# Side-chain changes in a minibinder against a RimI-like acetylase

The target is a ribosomal protein S18 acetylase RimI-like enzyme from Hydrotalea, possibly a single domain of it.

Target sequence: MQNNIALPELSLRPCTPADSQFFYELKKLVLFHYVQAIWGWDEQVQQQFHADNFHPNQTQIILWQAQPVGTIELLEDNEKIFISSLYIHPDYQNKKIGSFLVQQQIHKAKASGKKVALEVLRLNTRAQKLYSALGFVTIPNNDTIKLYMQNNCTS

Starting binder: MEELKKKLEKMNKEELKKLFSEVFLDFVEENIDVEEEDGDYEAFGLNDALMGMFFKFYRKGDLDKAAKLLLKMINF

A model of the two together, with the target as the first chain:
């Protein structure tokens, strides 16, 4: 039987436009090595791409001991909560923050009669097994890179 | 190079996405440890950044840059 994991250091707050620079720097920290090596990091292009994709009203800032360490983007409608992105600063990975936040959404969805959905890489068999153990099942799609997984939150 | 550019010129949007995705998937498999906690996160972010640039070049008609981006991933 799955138990709730308590992470008292972890909290969320709404993202605001003032968080844009934090989010940009987090994305850059993670992506710079590959983008620089493949094409080169063009600061103006990357800032514009970030501005075009920055949706603070769908984003929450992940705090660890009151410090911003990540972002989670959640799309909620009457039927489901979709976890559309999750960025965690490399220094705060391996603290099970992602797993905890997914379980938190399952709890929230169960209380409101909703489902939880997410995408995971087809190549990431470890995450697929973890999500299956949490009650997610794969829903067939046509995406060659990603699996769509859904939890009906009925247990 | 010229063979790839001619191929890209004949393809519709859906075919271009599929080609990019196949090239990107091979790149990820060889260069990103997707089973680390943040592996999906890196791969999703890279896909967004690089696919966006690929289609930006394609829409501008710059098939040279679009083909070079694919080749850089293939030969990484």
């Amino acid at each position: 039987m799955q138990n709730n994991i308590a992470l008292p250091e972890l909290s969320l707050r709404p993202c605001t436009p003032a968080d844009s620079q934090f989010f940009y720097e987090l994305k850059k920290l993670v992506l710079f090595h590959y983008v620089q090596a493949i094409w080169g990091w063009d600061e103006q292009v990357q800032q514009q791409f970030h501005a075009d994709n920055f949706h603070p009203n769908q984003t929450q800032i992940i705090l660890w001991q009151a410090q911003p360490v990540g972002t989670i983007e959640l799309l909620e409608d009457n039927e489901k909560i979709f976890i559309s992105s999750l960025y965690i600063h490399p220094d705060y990975q391996n603290k099970k923050i992602g797993s905890f936040l997914v379980q938190q959404q399952i709890h929230k969805a169960k209380a409101s009669g909703k489902k939880v959905a997410l995408e995971v890489l087809r190549l990431n068999t470890r995450a697929q097994k973890l999500y299956s153990a949490l009650g997610f099942v794969t829903i067939p799609n046509n995406d060659t890179i990603k699996l769509y997984m859904q939890n009906n939150c009925t247990s | 190079m010229e063979e790839l550019k001619k191929k890209l010129e004949k393809m519709n949007k859906e075919e271009l996405k599929k080609l990019f995705s196949e090239v990107f998937l091979d790149f990820v498999e060889e260069n990103i440890d997707v089973e680390e906690e943040d592996g999906d996160y890196e791969a999703f972010g890279l896909n967004d950044a690089l696919m966006g640039m690929f289609f930006k070049f394609y829409r501008k008609g710059d098939l040279d840059k679009a083909a070079k981006l694919l080749l850089k991933m293939i030969n990484f």

All structures and binding effects described here are computed, and none has been measured.

## Binder helix 2 and the adjoining loop

The first variant changes serine 21 to leucine and glutamate 29 to leucine, and is predicted to bind far less tightly than the parent sequence (the best design so far, here the starting binder). In the parent, Ser21 lies against target Ile145 and Glu29 against target Leu123. Leucine might seem to suit such nonpolar partners, but the variant cannot be placed reliably on the target, so the cause is unresolved.

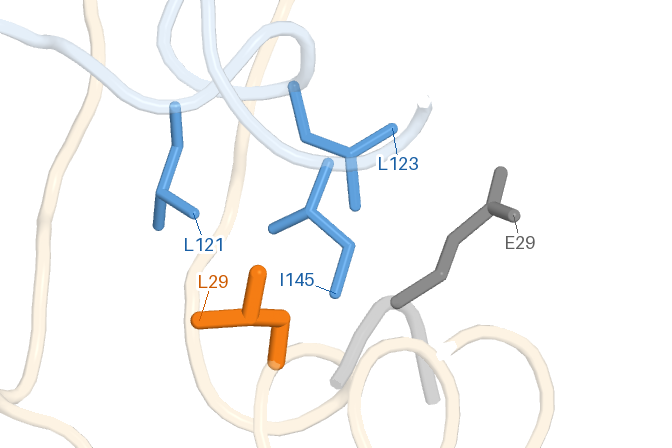
Glutamate 29 to leucine, overlaid on the parent's pose near target Leu121, Leu123 and Ile145, with the old side chain gray, the new one orange and target residues blue. In every panel, a dashed line is a polar contact in that particular model; the description keeps to bonds found in a majority of the models.

Introducing serine 21 to aspartate and tyrosine 41 to serine increases the predicted affinity. Asp21 keeps the contact with target Ile145 and adds Thr144, despite the like charge of target Asp143 nearby. In helix 3, Tyr41 meets target Leu86, whereas Ser41 meets Tyr87. Binder Val28, Asp38 and Phe44 also gain contacts, with target Leu123, Ile88 and Ile145 respectively. Removing the ring may let the binder settle closer, although neither change is tested separately. This variant becomes the parent.

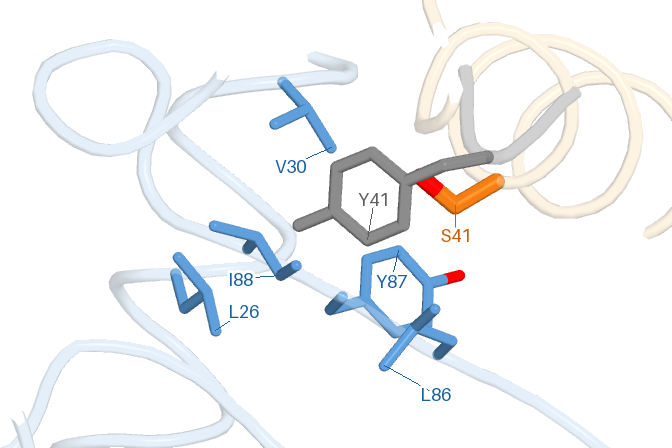
Tyrosine 41 to serine, with target Leu86, Tyr87 and Ile88.

Changing aspartate 38 to glutamate and asparagine 47 to glutamine gives roughly equal predicted affinity. The longer acid keeps the same target partners, Ile88 and Gln93, while Gln47 only grazes the target Ile145 that Asn47 rests against. Binder Glu37 gains a hydrogen bond to the target Asn94 backbone, and binder Phe44 loses Ile145. These shifts may cancel, and the parent is kept.

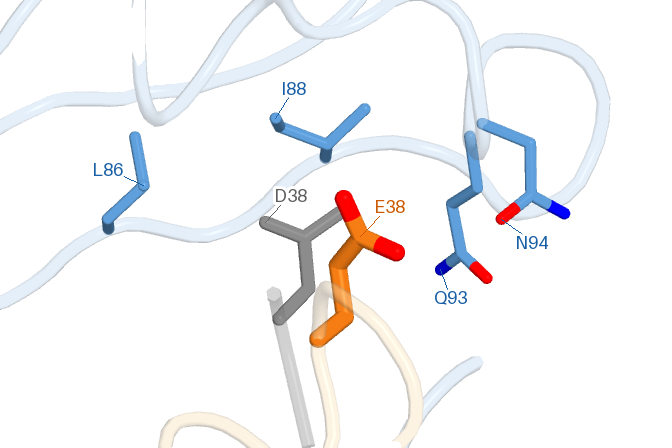
Aspartate 38 to glutamate, with target Ile88, Gln93 and Asn94.

The variant with aspartate 38 to tryptophan and lysine 65 to tyrosine is expected to bind much more weakly than the parent. Trp38 leaves target Ile88 and Gln93 for Tyr34 and Leu121, and Tyr65, in helix 4, loses the contact of Lys65 with target Trp39. The backbone hydrogen bonds from binder Asn31 to target Tyr34 and from binder Val34 to target Asn124 disappear, suggesting that the added bulk displaces the loop.

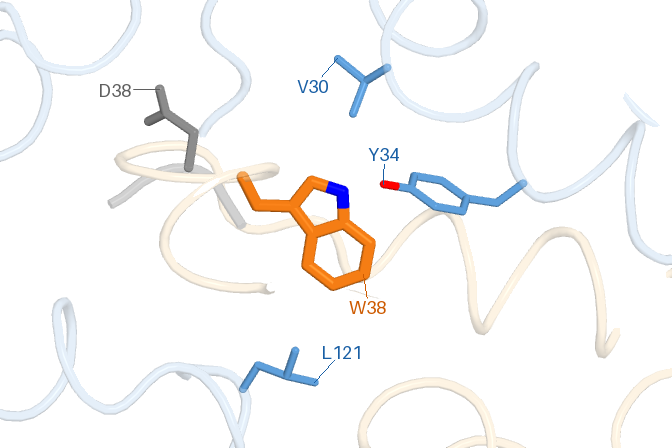
Aspartate 38 to tryptophan, with the old binder overlaid on the new pose near target Val30, Tyr34 and Leu121.

Introducing phenylalanine 27 to glutamate and phenylalanine 76 to proline sharply lowers the predicted affinity. In the parent, Phe27 covers target Tyr34 and Ile38, and the terminal Phe76 covers target Ala37 and Ile38. No dependable binding mode emerges, plausibly because neither a charge nor a small ring can replace aromatic cover on this nonpolar helix.

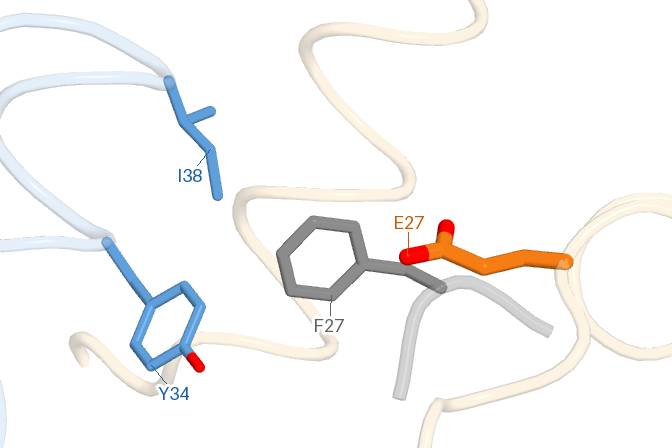
Phenylalanine 27 to glutamate, overlaid on the parent's pose beside target Tyr34 and Ile38.

## Binder helix 4 at target Ile38 and Trp39

Changing lysine 65 to arginine and lysine 68 to asparagine gives a predicted loss of affinity. Both new residues still touch target Trp39, as the lysines do, but binder Leu69 loses that contact. Hydrogen bonds gained by the binder loop, to target Gln93 and Asn94, do not appear to compensate. The flexible carbon chains of lysine may fit the indole ring better.

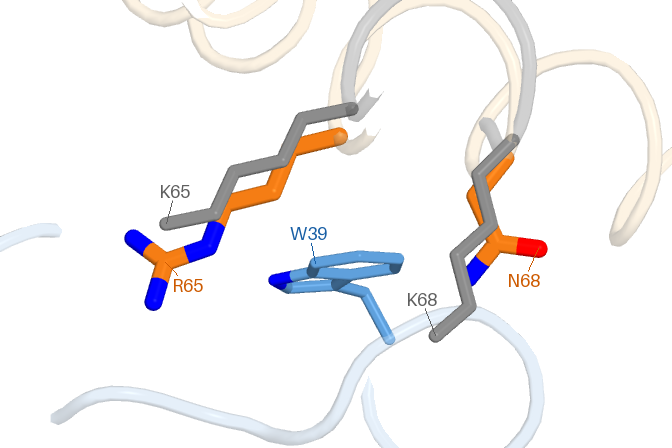
Lysine 65 to arginine and lysine 68 to asparagine, beside target Trp39.

The variant with lysine 68 to tyrosine and methionine 73 to leucine is predicted to bind far less tightly than the parent. Leu73 preserves the methionine's contact with target Ile38, but Tyr68 gives up Trp39 and finds no lasting partner. Binder Asp38, Asp40 and Phe44 also lose contacts, so the disturbance seems to spread across the interface.

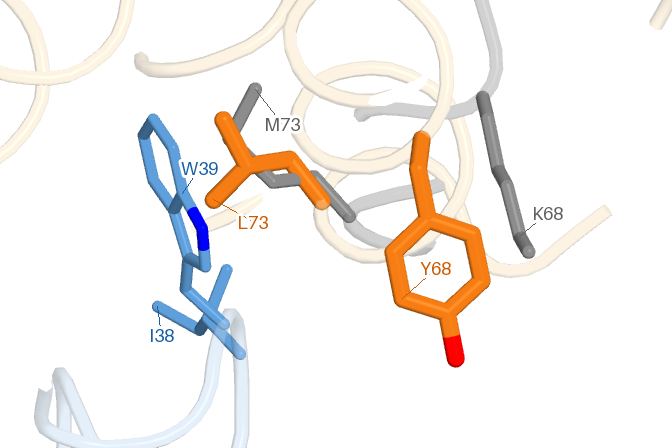
Methionine 73 to leucine and lysine 68 to tyrosine, with target Ile38 and Trp39.

## The binder loop and helix 3

Introducing glutamate 22 to aspartate and glutamate 35 to glutamine leaves the predicted affinity about unchanged. Either acid at position 22 only brushes target Thr144. The backbone hydrogen bond of residue 35 moves from target Arg126 to Asn124, and binder Asp40 loses target Val120. The charge at position 35 therefore seems dispensable here, and the parent stays.

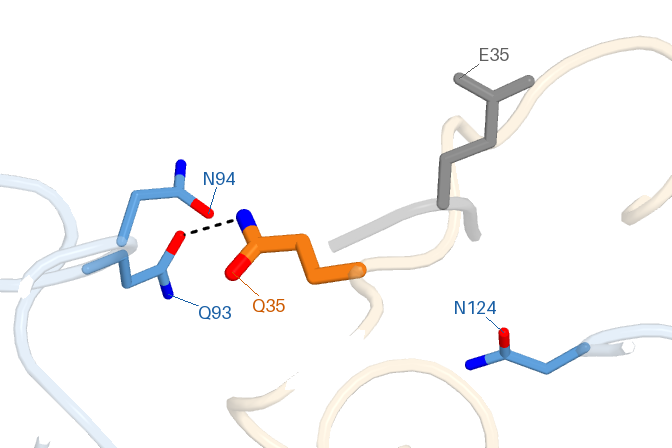
Glutamate 35 to glutamine, with target Gln93, Asn94 and Asn124.

Changing glycine 45 to tyrosine and leucine 69 to tryptophan brings a large predicted loss, and the model finds no trustworthy complex. Gly45 sits just at the surface of target Leu31 and Tyr87, while Leu69 already rests on target Trp39. Either site may lack room for a large ring.

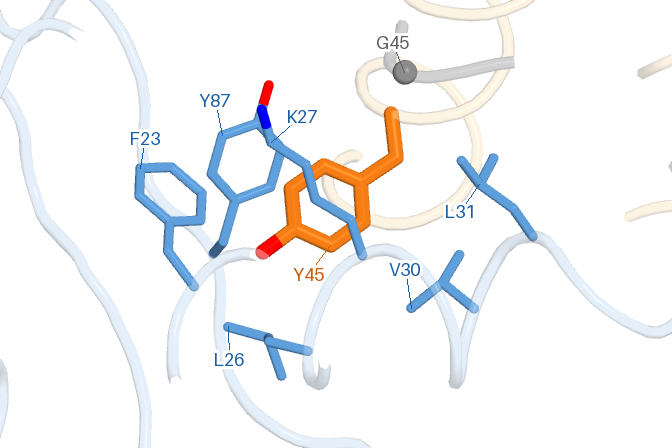
Glycine 45 to tyrosine, with target Val30, Leu31 and Tyr87.

The variant with valine 34 to arginine and serine 41 to alanine is expected to bind about as tightly as the parent, which is retained. Arg34 keeps the valine's contacts with target Leu121, Leu123 and Asn124, probably through its carbon chain, and trades a backbone hydrogen bond with Asn124 for a bond to the Leu123 backbone. Ala41 meets target Tyr87 as serine does, suggesting that small size matters more there than the hydroxyl.

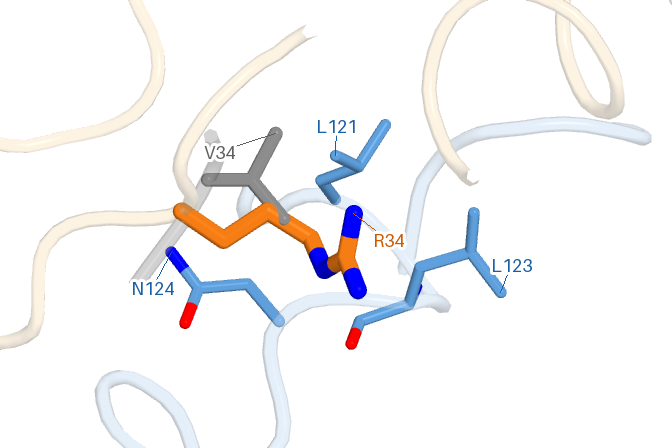
Valine 34 to arginine, with target Leu121, Leu123 and Asn124.

## Binder helices facing the target's helical surface

Introducing alanine 49 to valine and lysine 72 to arginine raises the predicted affinity. Ala49 has no persistent partner, whereas Val49 reaches target Phe49. Arg72 keeps the lysine's contact with target Ile38 and adds a hydrogen bond to its backbone. Extra nonpolar contact and the guanidinium donor could each contribute, even though binder Phe44 loses target Ile145. Both changes pass into the new parent.

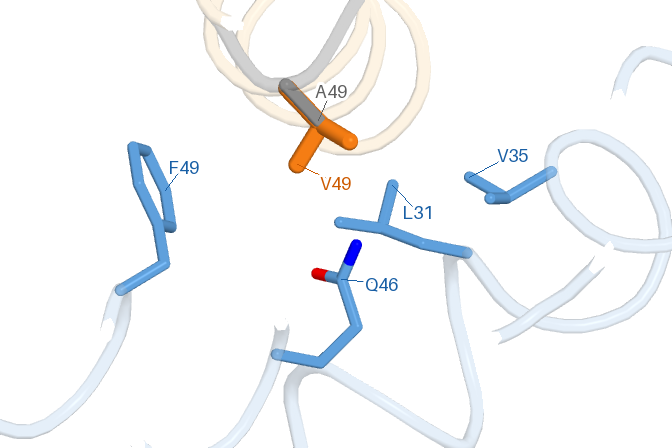
Alanine 49 to valine, with target Leu31, Val35, Gln46 and Phe49.

Changing phenylalanine 24 to proline and phenylalanine 27 to glutamate gives a large predicted loss, with no reliable placement of the binder. The changes remove the rings that meet target Ile145 and target Tyr34 and Ile38, and proline may also distort helix 2. Glu27 has now appeared in both variants that alter this position, with the same result, though never alone.

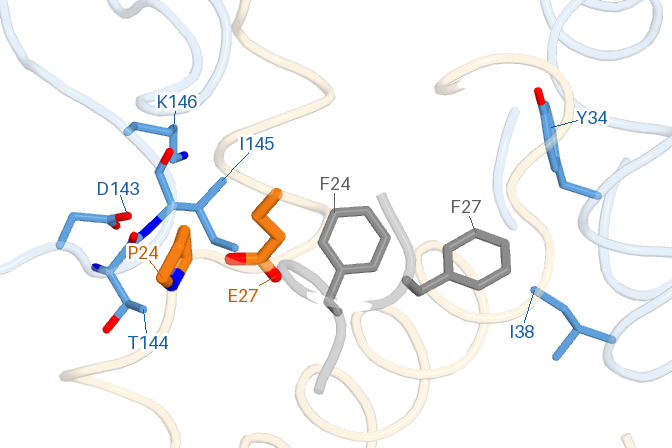
Phenylalanine 27 to glutamate and phenylalanine 24 to proline, overlaid on the parent's pose near target Tyr34, Ile38 and Ile145.

The variant with valine 49 to alanine and leucine 69 to valine is computed to bind much less tightly than the parent. The shorter side chains lose target Phe49 and Trp39 respectively. The binder shifts, and its Glu42 and Lys68 come away from target Val30 and Trp39. Because earlier parents tolerate Ala49, shortening Leu69 is a likely contributor.

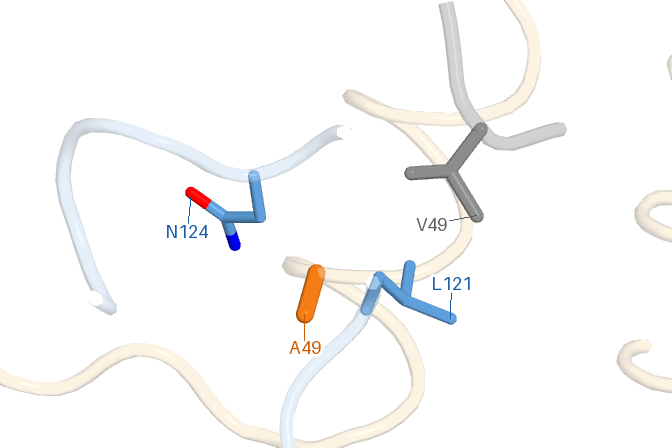
Valine 49 to alanine, with the old binder overlaid on the new pose near target Leu121 and Asn124.

Introducing asparagine 47 to serine and leucine 50 to valine greatly reduces the predicted affinity. Residue 47 is marginal at target Ile145 before and after, while Val50 scarcely reaches the target Ile38 that Leu50 contacts. Valine is shorter and less favorable in a helix, but the contacts alone do not explain so large a loss.

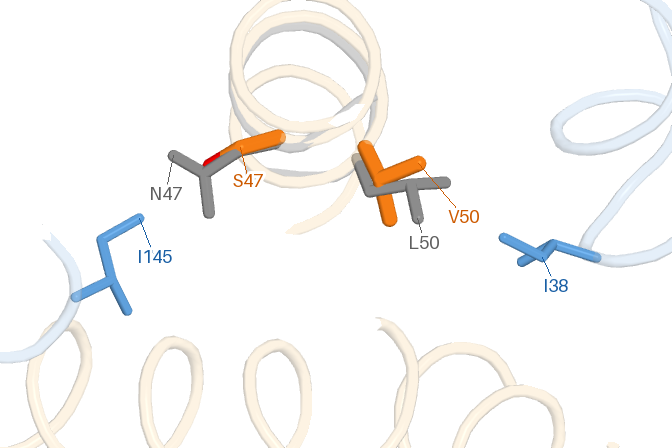
Leucine 50 to valine and asparagine 47 to serine, with target Ile38 and Ile145.

Changing aspartate 40 to serine and methionine 73 to leucine yields predicted parity, and the parent stands. Ser40 keeps the hydrogen bond to target Asn124 but loses the one to the Leu121 backbone, while Leu73 still meets target Ile38. Binder Leu50 loses Ile38, but new hydrogen bonds from binder Glu42 to target Tyr34 and from binder Arg72 to the target Trp39 backbone may compensate. Tolerance of Leu73 here points to Tyr68 as the likelier cause of the earlier loss.

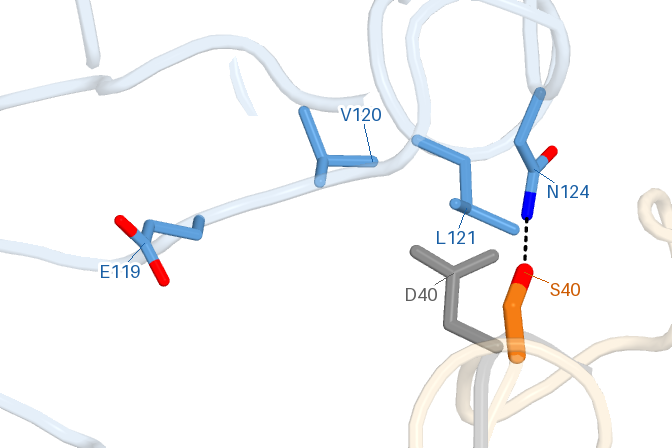
Aspartate 40 to serine, with target Val120, Leu121 and Asn124.

## Around target Tyr34 and the binder loop

The variant with aspartate 38 to glutamate and glutamate 42 to leucine is predicted to bind more tightly than the parent. Asp38 by now only skims target Gln93, Ile97 and Gly98, whereas Glu38 sits against Ile88 and Gln93. Leu42 keeps target Val30 and adds Tyr34, replacing a charge beside nonpolar groups. Binder Ser41 gains a hydrogen bond to the target Leu86 backbone, and binder Leu46 and Val49 reach target Leu31 and Val35. Glu38 brings no predicted gain in its earlier pairing, which hints at Leu42 without isolating it. Both changes are carried forward.

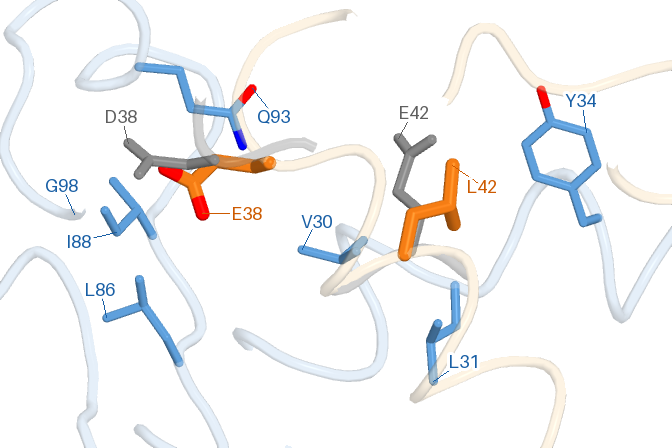
Aspartate 38 to glutamate and glutamate 42 to leucine, with target Val30, Tyr34, Ile88 and Gln93.

Introducing glutamate 29 to phenylalanine and leucine 46 to tryptophan strongly decreases the predicted affinity, leaving the binder's position uncertain. Leu46 fits against target Leu31 and Tyr34, where tryptophan may be too large. Glu29 borders target Leu123, and its replacement by a nonpolar residue again accompanies a large loss.

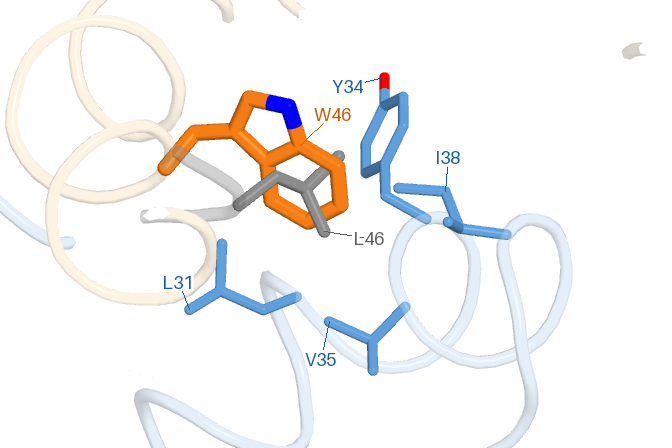
Leucine 46 to tryptophan, with target Leu31, Tyr34, Val35 and Ile38.

Changing isoleucine 32 to methionine and asparagine 47 to alanine gives about the same predicted affinity, and neither change is adopted. Met32 lies against target Tyr34 as isoleucine does, and Ala47 loses only a faint contact with target Ile145. Small gains and losses elsewhere appear to balance. Position 47 thus seems permissive, which casts suspicion on Val50 in the earlier pair.

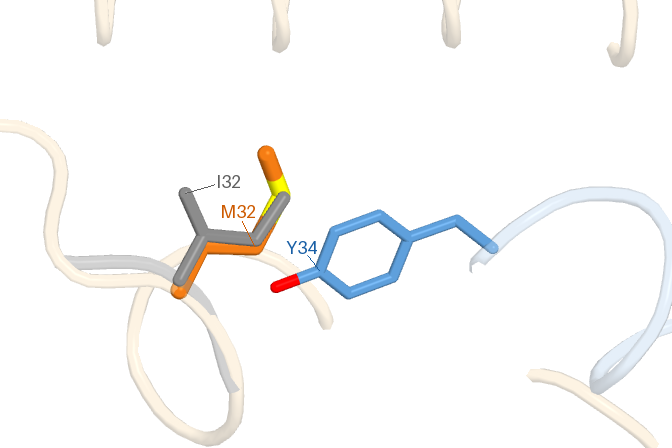
Isoleucine 32 to methionine, beside target Tyr34.

The variant with aspartate 21 to leucine and glutamate 35 to aspartate is expected to bind far less tightly than the parent. Leu21 keeps target Ile145 but loses Thr144. In this parent, Glu35 hydrogen-bonds with target Thr125 and Arg126, including their backbones, whereas Asp35 makes only glancing contact with Asn124 and Arg126. Since glutamine is tolerated earlier, reach may matter more than charge. Leu21 also features in an earlier large loss and may share responsibility.

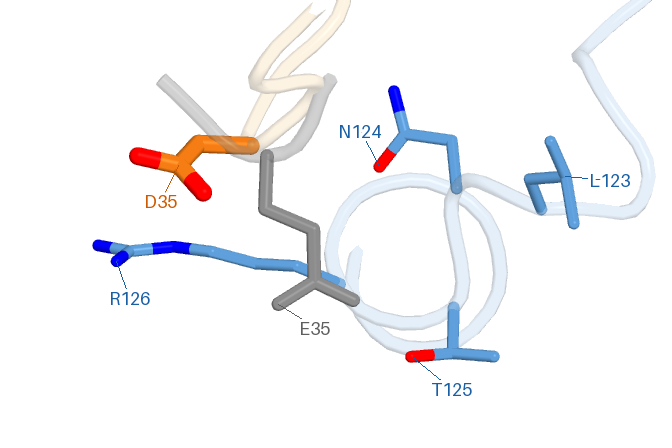
Glutamate 35 to aspartate, with target Asn124, Thr125 and Arg126.

## What the predictions favor

The best design carries Asp21, Glu38, Ser41, Leu42, Val49 and Arg72. Its interface is modelled with confidence, and it is predicted to bind far better than the starting binder.

Final binder: MEELKKKLEKMNKEELKKLFDEVFLDFVEENIDVEEEEGDSLAFGLNDVLMGMFFKFYRKGDLDKAAKLLLRMINF

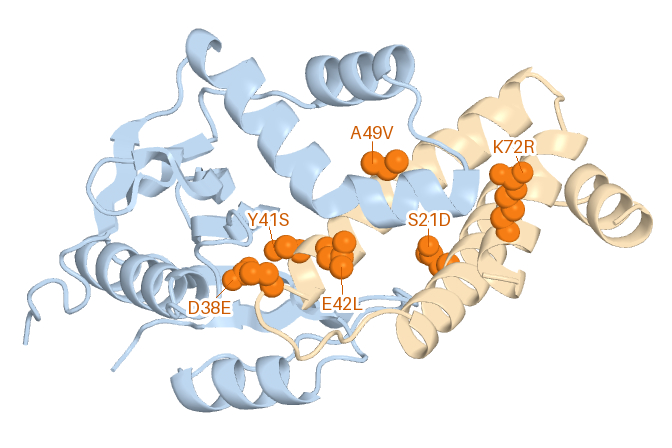
The final complex, with the target pale blue, the binder pale orange and side chains that differ from the start as orange spheres.

The predictions favor close nonpolar cover of the target's helical surface from Val30 to Trp39. The binder supplies aromatic rings at 27 and 76, medium aliphatic side chains at 42, 46, 50 and 69, valine at 49, and methionine or leucine at 73. Lysines at 65 and 68 suit target Trp39, and arginine at 72 adds a bond to the target Ile38 backbone.

Around target Leu121 to Arg126, the modelled interface combines the ring of binder Phe44 with hydrogen bonds from the loop and residue 40, and appears to prefer glutamate or glutamine length at 35. Polar residues at binder 21 and 29, an acid at 38 and small residues at 41 and 45 are also favored, while 47 accepts varied side chains.

Because the changes come in pairs, these assignments are inferences. The predictions argue most consistently against adding large aromatic rings at binder 38, 45, 46, 65, 68 or 69, shortening the leucines at 50 and 69, and putting a charge in place of Phe27.